# Designing a nanobody against a DUF5405 domain-containing protein

The target is a DUF5405 domain-containing protein from Anaerotignum sp. MB30-C6: MIKLIRDYCIDGQAYDYALKLDTKKDDKDGKRVYSVIGYYGTVDGCIQGLYKVLCRKLVAEEVLTLKEAEKRFQDIANELKVVMPDCFK

The binder starts as this nanobody, numbered sequentially along its chain: QVQLVESGGGLVQAGGSLRLSCAASGSISRDSAGGWYRQAPGKQRELVATIDVYGNLYYADSVKGRFTISRDNAKNTVYLQMNSLKPEDTAVYYCRHFLSSGSRDRDYWGQGTQVTVSS

Backbone model:
Amino acid sequence: MIKLIRDYCIDGQAYDYALKLDTKKDDKDGKRVYSVIGYYGTVDGCIQGLYKVLCRKLVAEEVLTLKEAEKRFQDIANELKVVMPDCFK
Amino acid sequence: QVQLVESGGGLVQAGGSLRLSCAASGSISRDSAGGWYRQAPGKQRELVATIDVYGNLYYADSVKGRFTISRDNAKNTVYLQMNSLKPEDTAVYYCRHFLSSGSRDRDYWGQGTQVTVSS
């Protein structure tokens, strides 16, 4: 399991990788509960998927000008060490 | 209990098209991450196309541009449109859903549908 930012993680699967969110809750058997966000063929796919999720959540939760959004998307990209999509470059 | 039912498989000539459907039977409380996988004889099961809980799509390189995954949340159904089919696409195709039901999250798999592409 690879721990990412903001309680996200990548969990290795039999055929692929799962992008998961740690819910910080335990089930009735005392095991930590993770929410599956999506399945990807590579670790890079999970990281690119997380970038999209974080950018979408930001726009859903805040009112931003386009310039502010570009800055915040760039900050997220830097945090994940990914290249920001061309639509803002 | 939730059951996944695949349909739409069959025999098709190379260059042809098929559309697979995966309907969830039973009670589903929210949108799910899911997708399509395939297994050819003597090979490991592999990811084909997936859709996350937010609707973001992922495709294996071998099918990108030819296959399209889509979801109808009102019908609890995921589709795989397969175009420009090749003999190497021959496999049993499985759908997968990660579903939350009550206090417990689970992976569900269909029983598979055969797709055969003849030359």
């Amino acid at each position: 399991m690879i721990k990412l930012i903001r309680d996200y993680c990548i969990d290795g699967q039999a055929y692929d990788y799962a992008l998961k969110l740690d819910t910080k809750k335990d089930d009735k058997d005392g095991k930590r509960v993770y929410s599956v966000i999506g399945y990807y063929g590579t670790v890079d796919g999970c990281i690119q998927g997380l970038y999209k999720v974080l950018c979408r959540k930001l726009v859903a939760e805040e009112v931003l000008t386009l310039k502010e959004a570009e800055k915040r998307f760039q900050d997220i990209a830097n945090e994940l060490k990914v290249v920001m999509p061309d639509c803002f470059k | 209990q939730v059951q996944l039912v695949e349909s739409g498989g069959g025999l098709v000539q190379a260059g042809g098209s098929l559309r697979l459907s995966c309907a969830a039977s039973g009670s589903i409380s929210r949108d799910s991450a899911g997708g399509w996988y395939r297994q050819a004889p003597g090979k490991q099961r592999e990811l084909v196309a997936t859709i996350d809980v937010y609707g973001n799509l992922y495709y294996a390189d071998s099918v990108k541009g030819r296959f399209t995954i889509s979801r109808d949340n009102a019908k609890n159904t995921v589709y795989l449109q397969m175009n420009s089919l090749k003999p190497e696409d021959t496999a049993v195709y499985y759908c997968r859903h990660f579903l939350s039901s009550g206090s417990r999250d689970r992976d569900y798999w269909g029983q598979g549908t055969q797709v055969t592409v003849s030359s």

All structures and changes in binding described here come from computation, not measurement.

## Step 1: A33I and V53K

What do A33I in the binder's CDR1 and V53K in its CDR2 do?

Prediction: Affinity is expected to stay about the same, so the starting design remains the parent sequence. Where A33 reaches only target Y39, the larger isoleucine also meets V36, I37 and G38. K53 keeps valine's backbone hydrogen bond to target I37 and adds a bond to S35. These extra contacts bring no clear gain.

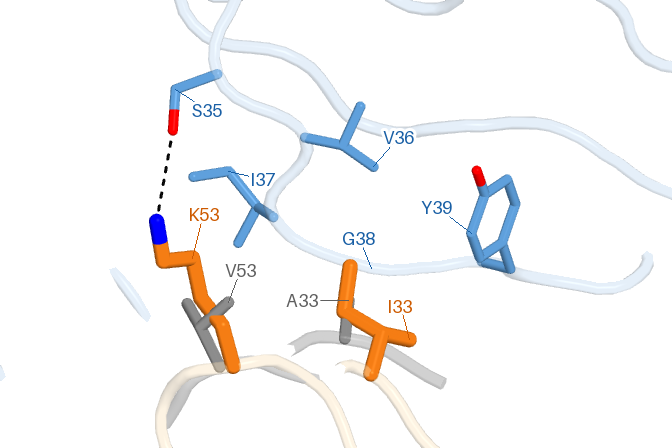
A33I and V53K beside target S35 to Y39, with old side chains gray, new ones orange and target residues blue. In every panel, a dashed line is a polar contact in that particular model; the description keeps to bonds found in a majority of the models.

## Step 2: Y58R and F98Y

How does the binder fare with Y58R in CDR2 and F98Y in CDR3?

Prediction: The pair is expected to reduce affinity sharply and is dropped. In the parent sequence, Y58 lies against target Y40, G41 and G45, and F98 against target V36 and Y39. The variant has no reliable modelled pose, but a charge or hydroxyl may suit these largely nonpolar contacts poorly.

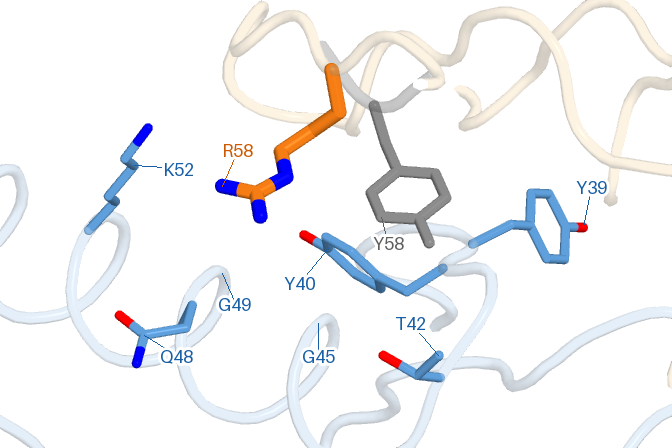
Y58R near target Y40, T42, G45 and K52.

## Step 3: A33I and N56D

What if A33I is paired with N56D in CDR2?

Prediction: This is expected to enhance affinity, and both mutations enter the parent sequence. I33 again covers target V36 to Y39. N56 rests against target K52, whereas the negatively charged D56 forms a salt bridge with R56 on the same helix. Binder S100 also gains a hydrogen bond to the backbone of target V36. Fuller packing and charge pairing plausibly help, though neither mutation is tested alone.

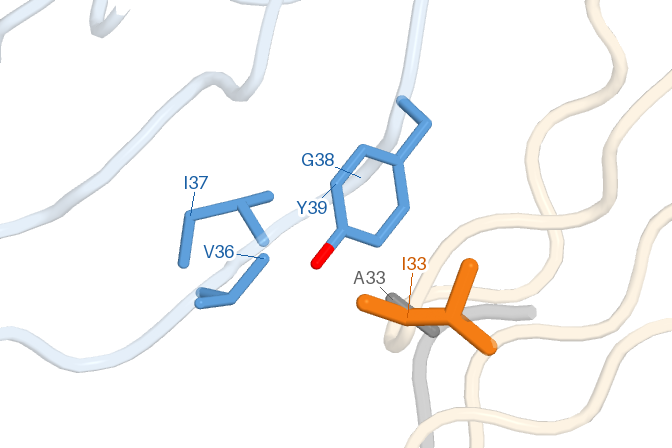
A33I beside target V36, I37, G38 and Y39.

## Step 4: Y54R and R96T

What follows from Y54R in CDR2 with R96T in CDR3?

Prediction: The mutations are expected to reduce affinity greatly and are discarded. No dependable pose emerges. Threonine cannot reproduce R96's salt bridge with target D16. Arginine replaces a ring lying against target I37 and V53, and may be repelled by the target's nearby R56.

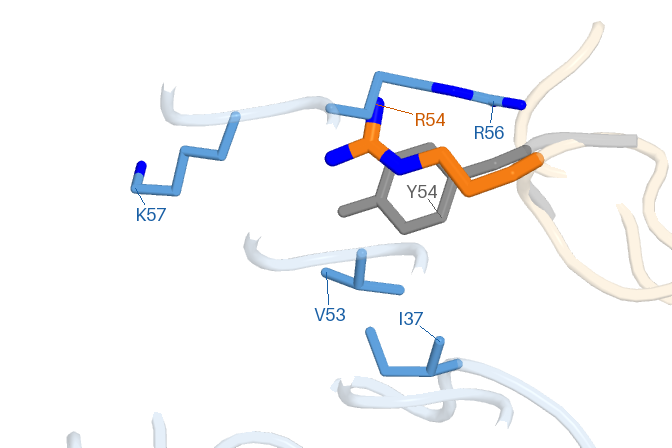
Y54R near target I37, V53, R56 and K57.

## Step 5: Y54M and G102M

What is the effect of Y54M in CDR2 and G102M in CDR3?

Prediction: Together they are expected to reduce affinity, so the parent sequence stands. M102 reaches target K25 and V33, where glycine makes little contact. However, M54 has no lasting hold on the target, and binder I33 loses target I37 and G38. A flexible chain may fill the hydrophobic site less well than tyrosine's ring.

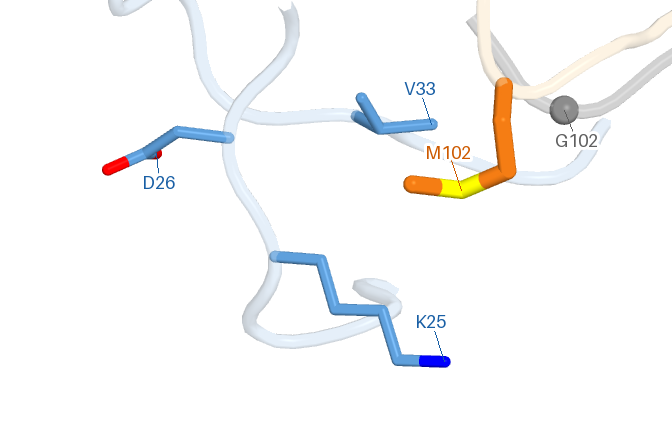
G102M near target K25, D26 and V33.

## Step 6: I33T and D52G

What happens with I33T in CDR1 and D52G in CDR2?

Prediction: This pair is expected to reduce affinity steeply and is set aside. Its pose is uncertain. Threonine offers less hydrophobic surface to the target's V36 to Y39 strand. Glycine removes the side chain that hydrogen-bonds to target Y40 and might loosen the loop.

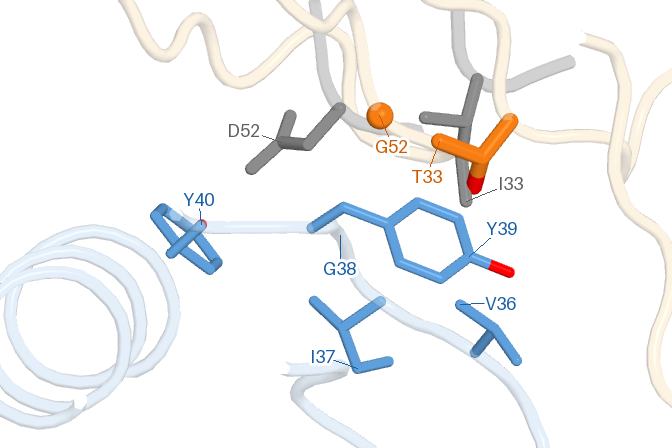
I33T and D52G beside target V36 to Y40.

## Step 7: D56P and Y58K

How do the CDR2 mutations D56P and Y58K compare with the parent sequence?

Prediction: They are expected to reduce affinity heavily, and neither is kept. The variant cannot be placed with confidence. Proline has no charge to pair with target R56 and constrains the backbone. Lysine lacks the ring with which Y58 meets target Y40 while hydrogen-bonding to the G41 backbone.

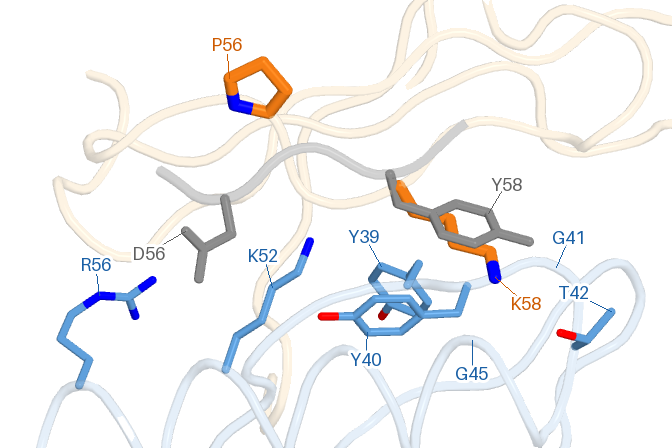
D56P and Y58K, laid onto the earlier design's pose, near target Y40, G41, K52 and R56.

## Step 8: D56T and S100W

What comes of D56T in CDR2 with S100W in CDR3?

Prediction: The combination is expected to reduce affinity by a wide margin and is dropped. T56 touches target K52 and hydrogen-bonds to R56, but the salt bridge is gone. W100 trades serine's contacts with target V36 for S35 and a bond to the Y34 backbone, perhaps because the ring is too bulky for serine's place.

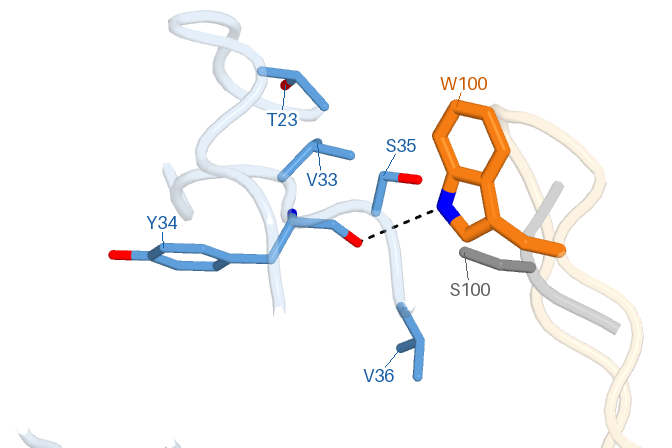
S100W near target V33, Y34, S35 and V36.

## Step 9: D52F and D56Q

What if CDR2 takes D52F and D56Q?

Prediction: These mutations are expected to reduce affinity severely, leaving the parent sequence unchanged. No trustworthy pose is found. Neutral glutamine cannot form a salt bridge with target R56, and phenylalanine may crowd the space beside target Y40.

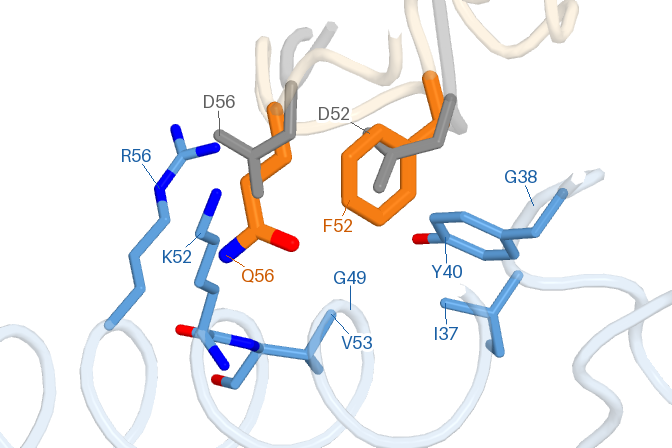
D52F and D56Q near target I37, Y40, K52 and R56.

## Step 10: D52E and F98Y

What do D52E in CDR2 and F98Y in CDR3 change?

Prediction: Though chemically conservative, they are expected to reduce affinity greatly and are not kept. E52 still bonds to target Y40, and Y98 still meets target V36 and Y39. Binder I33 loses target I37 and G38, and binder L47 loses target Y39. The fit may shift, but the contacts do not explain so large a drop.

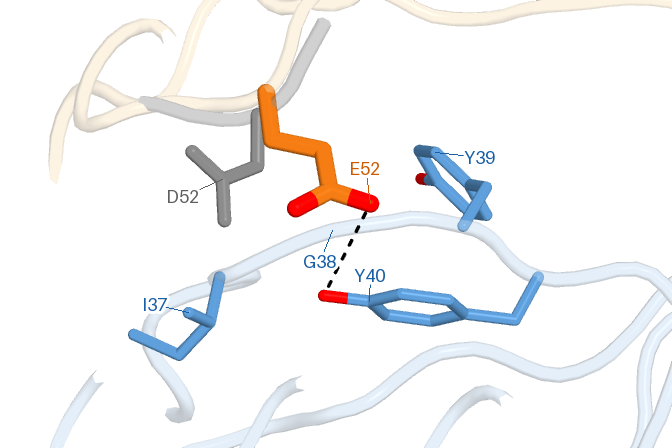
D52E beside target I37 to Y40.

## Step 11: I33K and S100F

Where do I33K in CDR1 and S100F in CDR3 leave the design?

Prediction: They are expected to reduce affinity sharply and are discarded. K33 keeps none of isoleucine's steady contacts, suggesting that a charge suits this hydrophobic stretch poorly. F100 leaves target V36 for S35, giving up the backbone hydrogen bond.

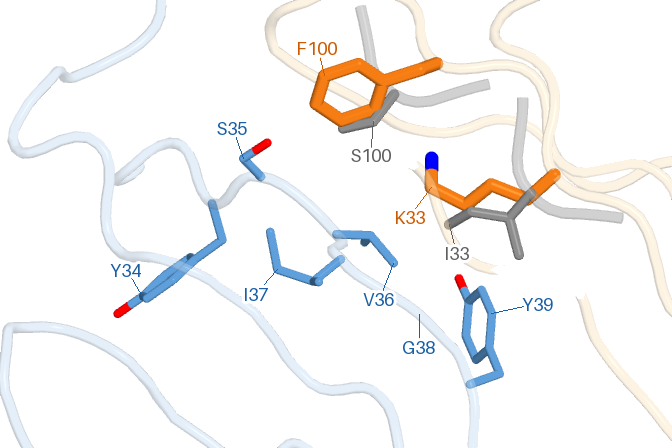
I33K and S100F along target Y34 to Y39.

## Step 12: D52Y and S103D

How does the binder respond to D52Y in CDR2 and S103D in CDR3?

Prediction: The pair is expected to reduce affinity greatly, so the parent sequence stays. With no reliable pose, the cause is unclear. Tyrosine may be too large beside target Y40, while S103 only grazes target D27 and V33 and has little contact to lose.

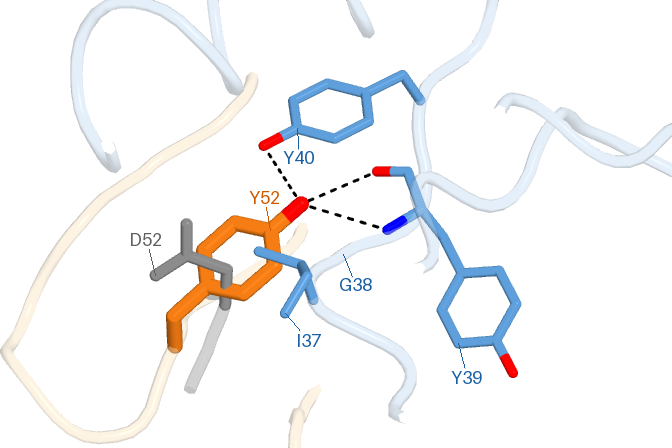
D52Y beside target I37 to Y40.

## Step 13: Y58N and S100Y

What results from Y58N in CDR2 and S100Y in CDR3?

Prediction: These are expected to reduce affinity steeply and are dropped. The shorter N58 still touches target Y40 but loses G41 and its backbone hydrogen bond. Y100 merely brushes target S35, so it too gives up the contact with V36.

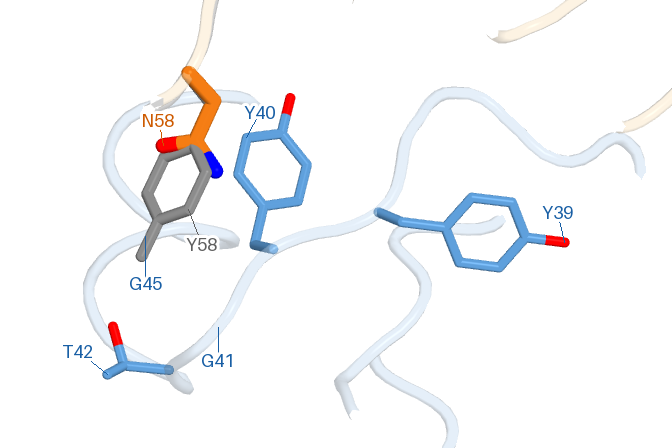
Y58N near target Y39, Y40, G41, T42 and G45.

## Step 14: S100Q and D105S

What do S100Q and D105S, both in CDR3, bring?

Prediction: They are expected to enhance affinity, and both join the parent sequence. Like serine, the slender, polar Q100 lies against target V36 and hydrogen-bonds to its backbone. D105 only skims that residue, and S105 makes no steady contact. The contacts do not explain the gain, which comes even as binder D52 loses its bond to target Y40.

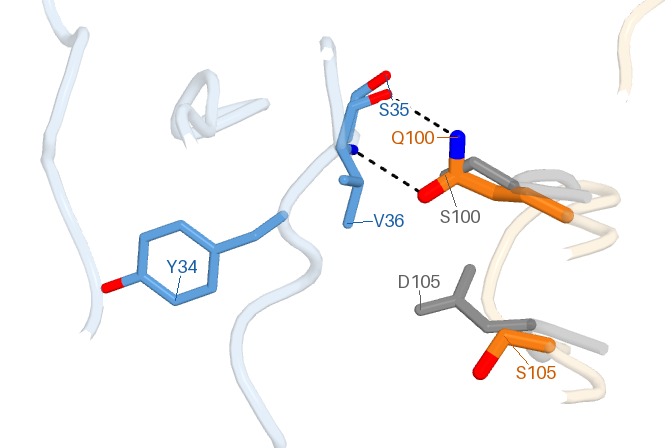
S100Q and D105S near target Y34, S35 and V36.

## Step 15: L57T and S103D

What about L57T in CDR2 with S103D in CDR3?

Prediction: The pair is expected to leave affinity roughly unchanged and is not adopted. Either residue at binder position 57 scarcely reaches target K52, and D103 touches target V33 as serine does. Binder Q100 gains a bond to the target's Y34 backbone, possibly offsetting the loss of target I37 by binder V53 and Y54.

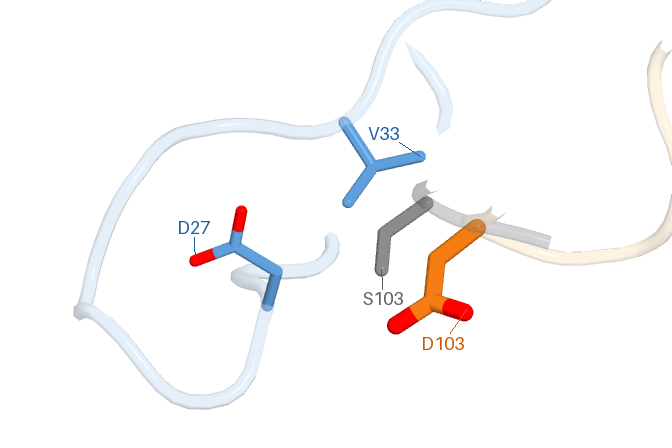
S103D near target D27 and V33.

## Step 16: V53K and L57T

What happens when CDR2 carries V53K and L57T?

Prediction: Little change in affinity is expected, and the parent sequence is retained. K53 loses valine's packing and backbone bond with target I37, while T57 stays marginal. Binder Y54 loses target I37 and V53, but new contacts from binder Y58 to target G45 and binder Q100 to target Y34 may compensate.

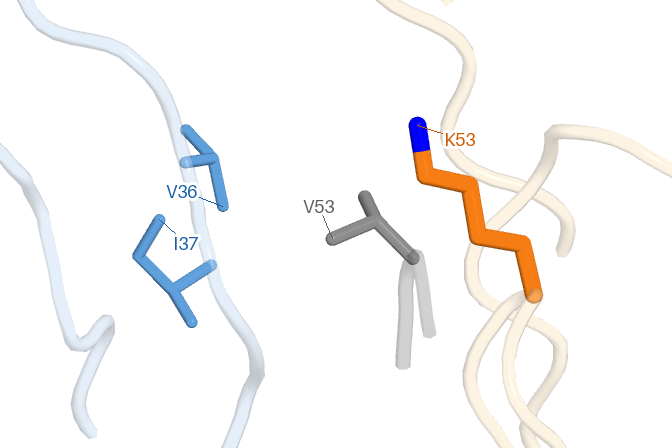
V53K beside target V36 and I37.

## The final design

The best design comes from step 14 and carries A33I, N56D, S100Q and D105S. Together these are expected to enhance affinity greatly over the start, though the modelled interface is only moderately certain.

Its sequence is: QVQLVESGGGLVQAGGSLRLSCAASGSISRDSIGGWYRQAPGKQRELVATIDVYGDLYYADSVKGRFTISRDNAKNTVYLQMNSLKPEDTAVYYCRHFLQSGSRSRDYWGQGTQVTVSS

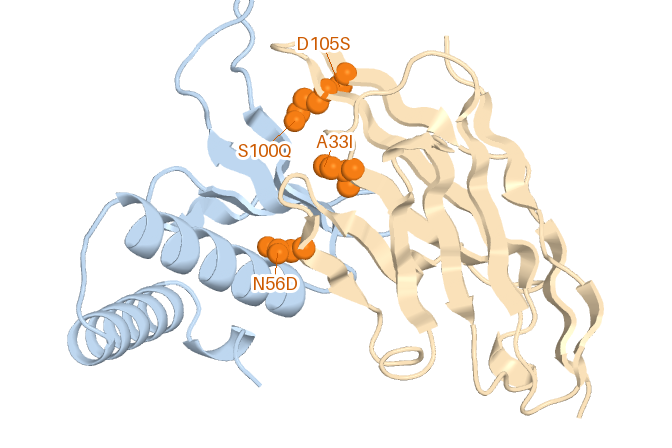
The final complex, with the target pale blue, the binder pale orange and side chains that differ from the start as orange spheres.

## What does this target want from a binder?

Mutations come in pairs, so preferences at single positions are inferences. Along the target's V36 to Y40 strand, the predictions favor hydrophobic packing from binder I33, F98 and Y58, with Y54 beside target I37. They also favor hydrogen bonds to the target backbone: from binder T50 to Y39, Y58 to G41, and a slim polar residue at 100 to V36.

On either side, the favored design pairs charges, binder D56 with target R56 and binder R96 with target D16. Its framework residues Y37, R45, L47 and W109, never varied here, cover target Y15 and D16.

The predictions disfavor variants with aromatic rings at binder position 100, lysine or threonine at 33, tyrosine at 98, or replacements for Y54, D56, Y58 or R96. They also favor keeping D52, although its bond to target Y40 appears dispensable. Binder positions 53, 57 and 103 seem more tolerant.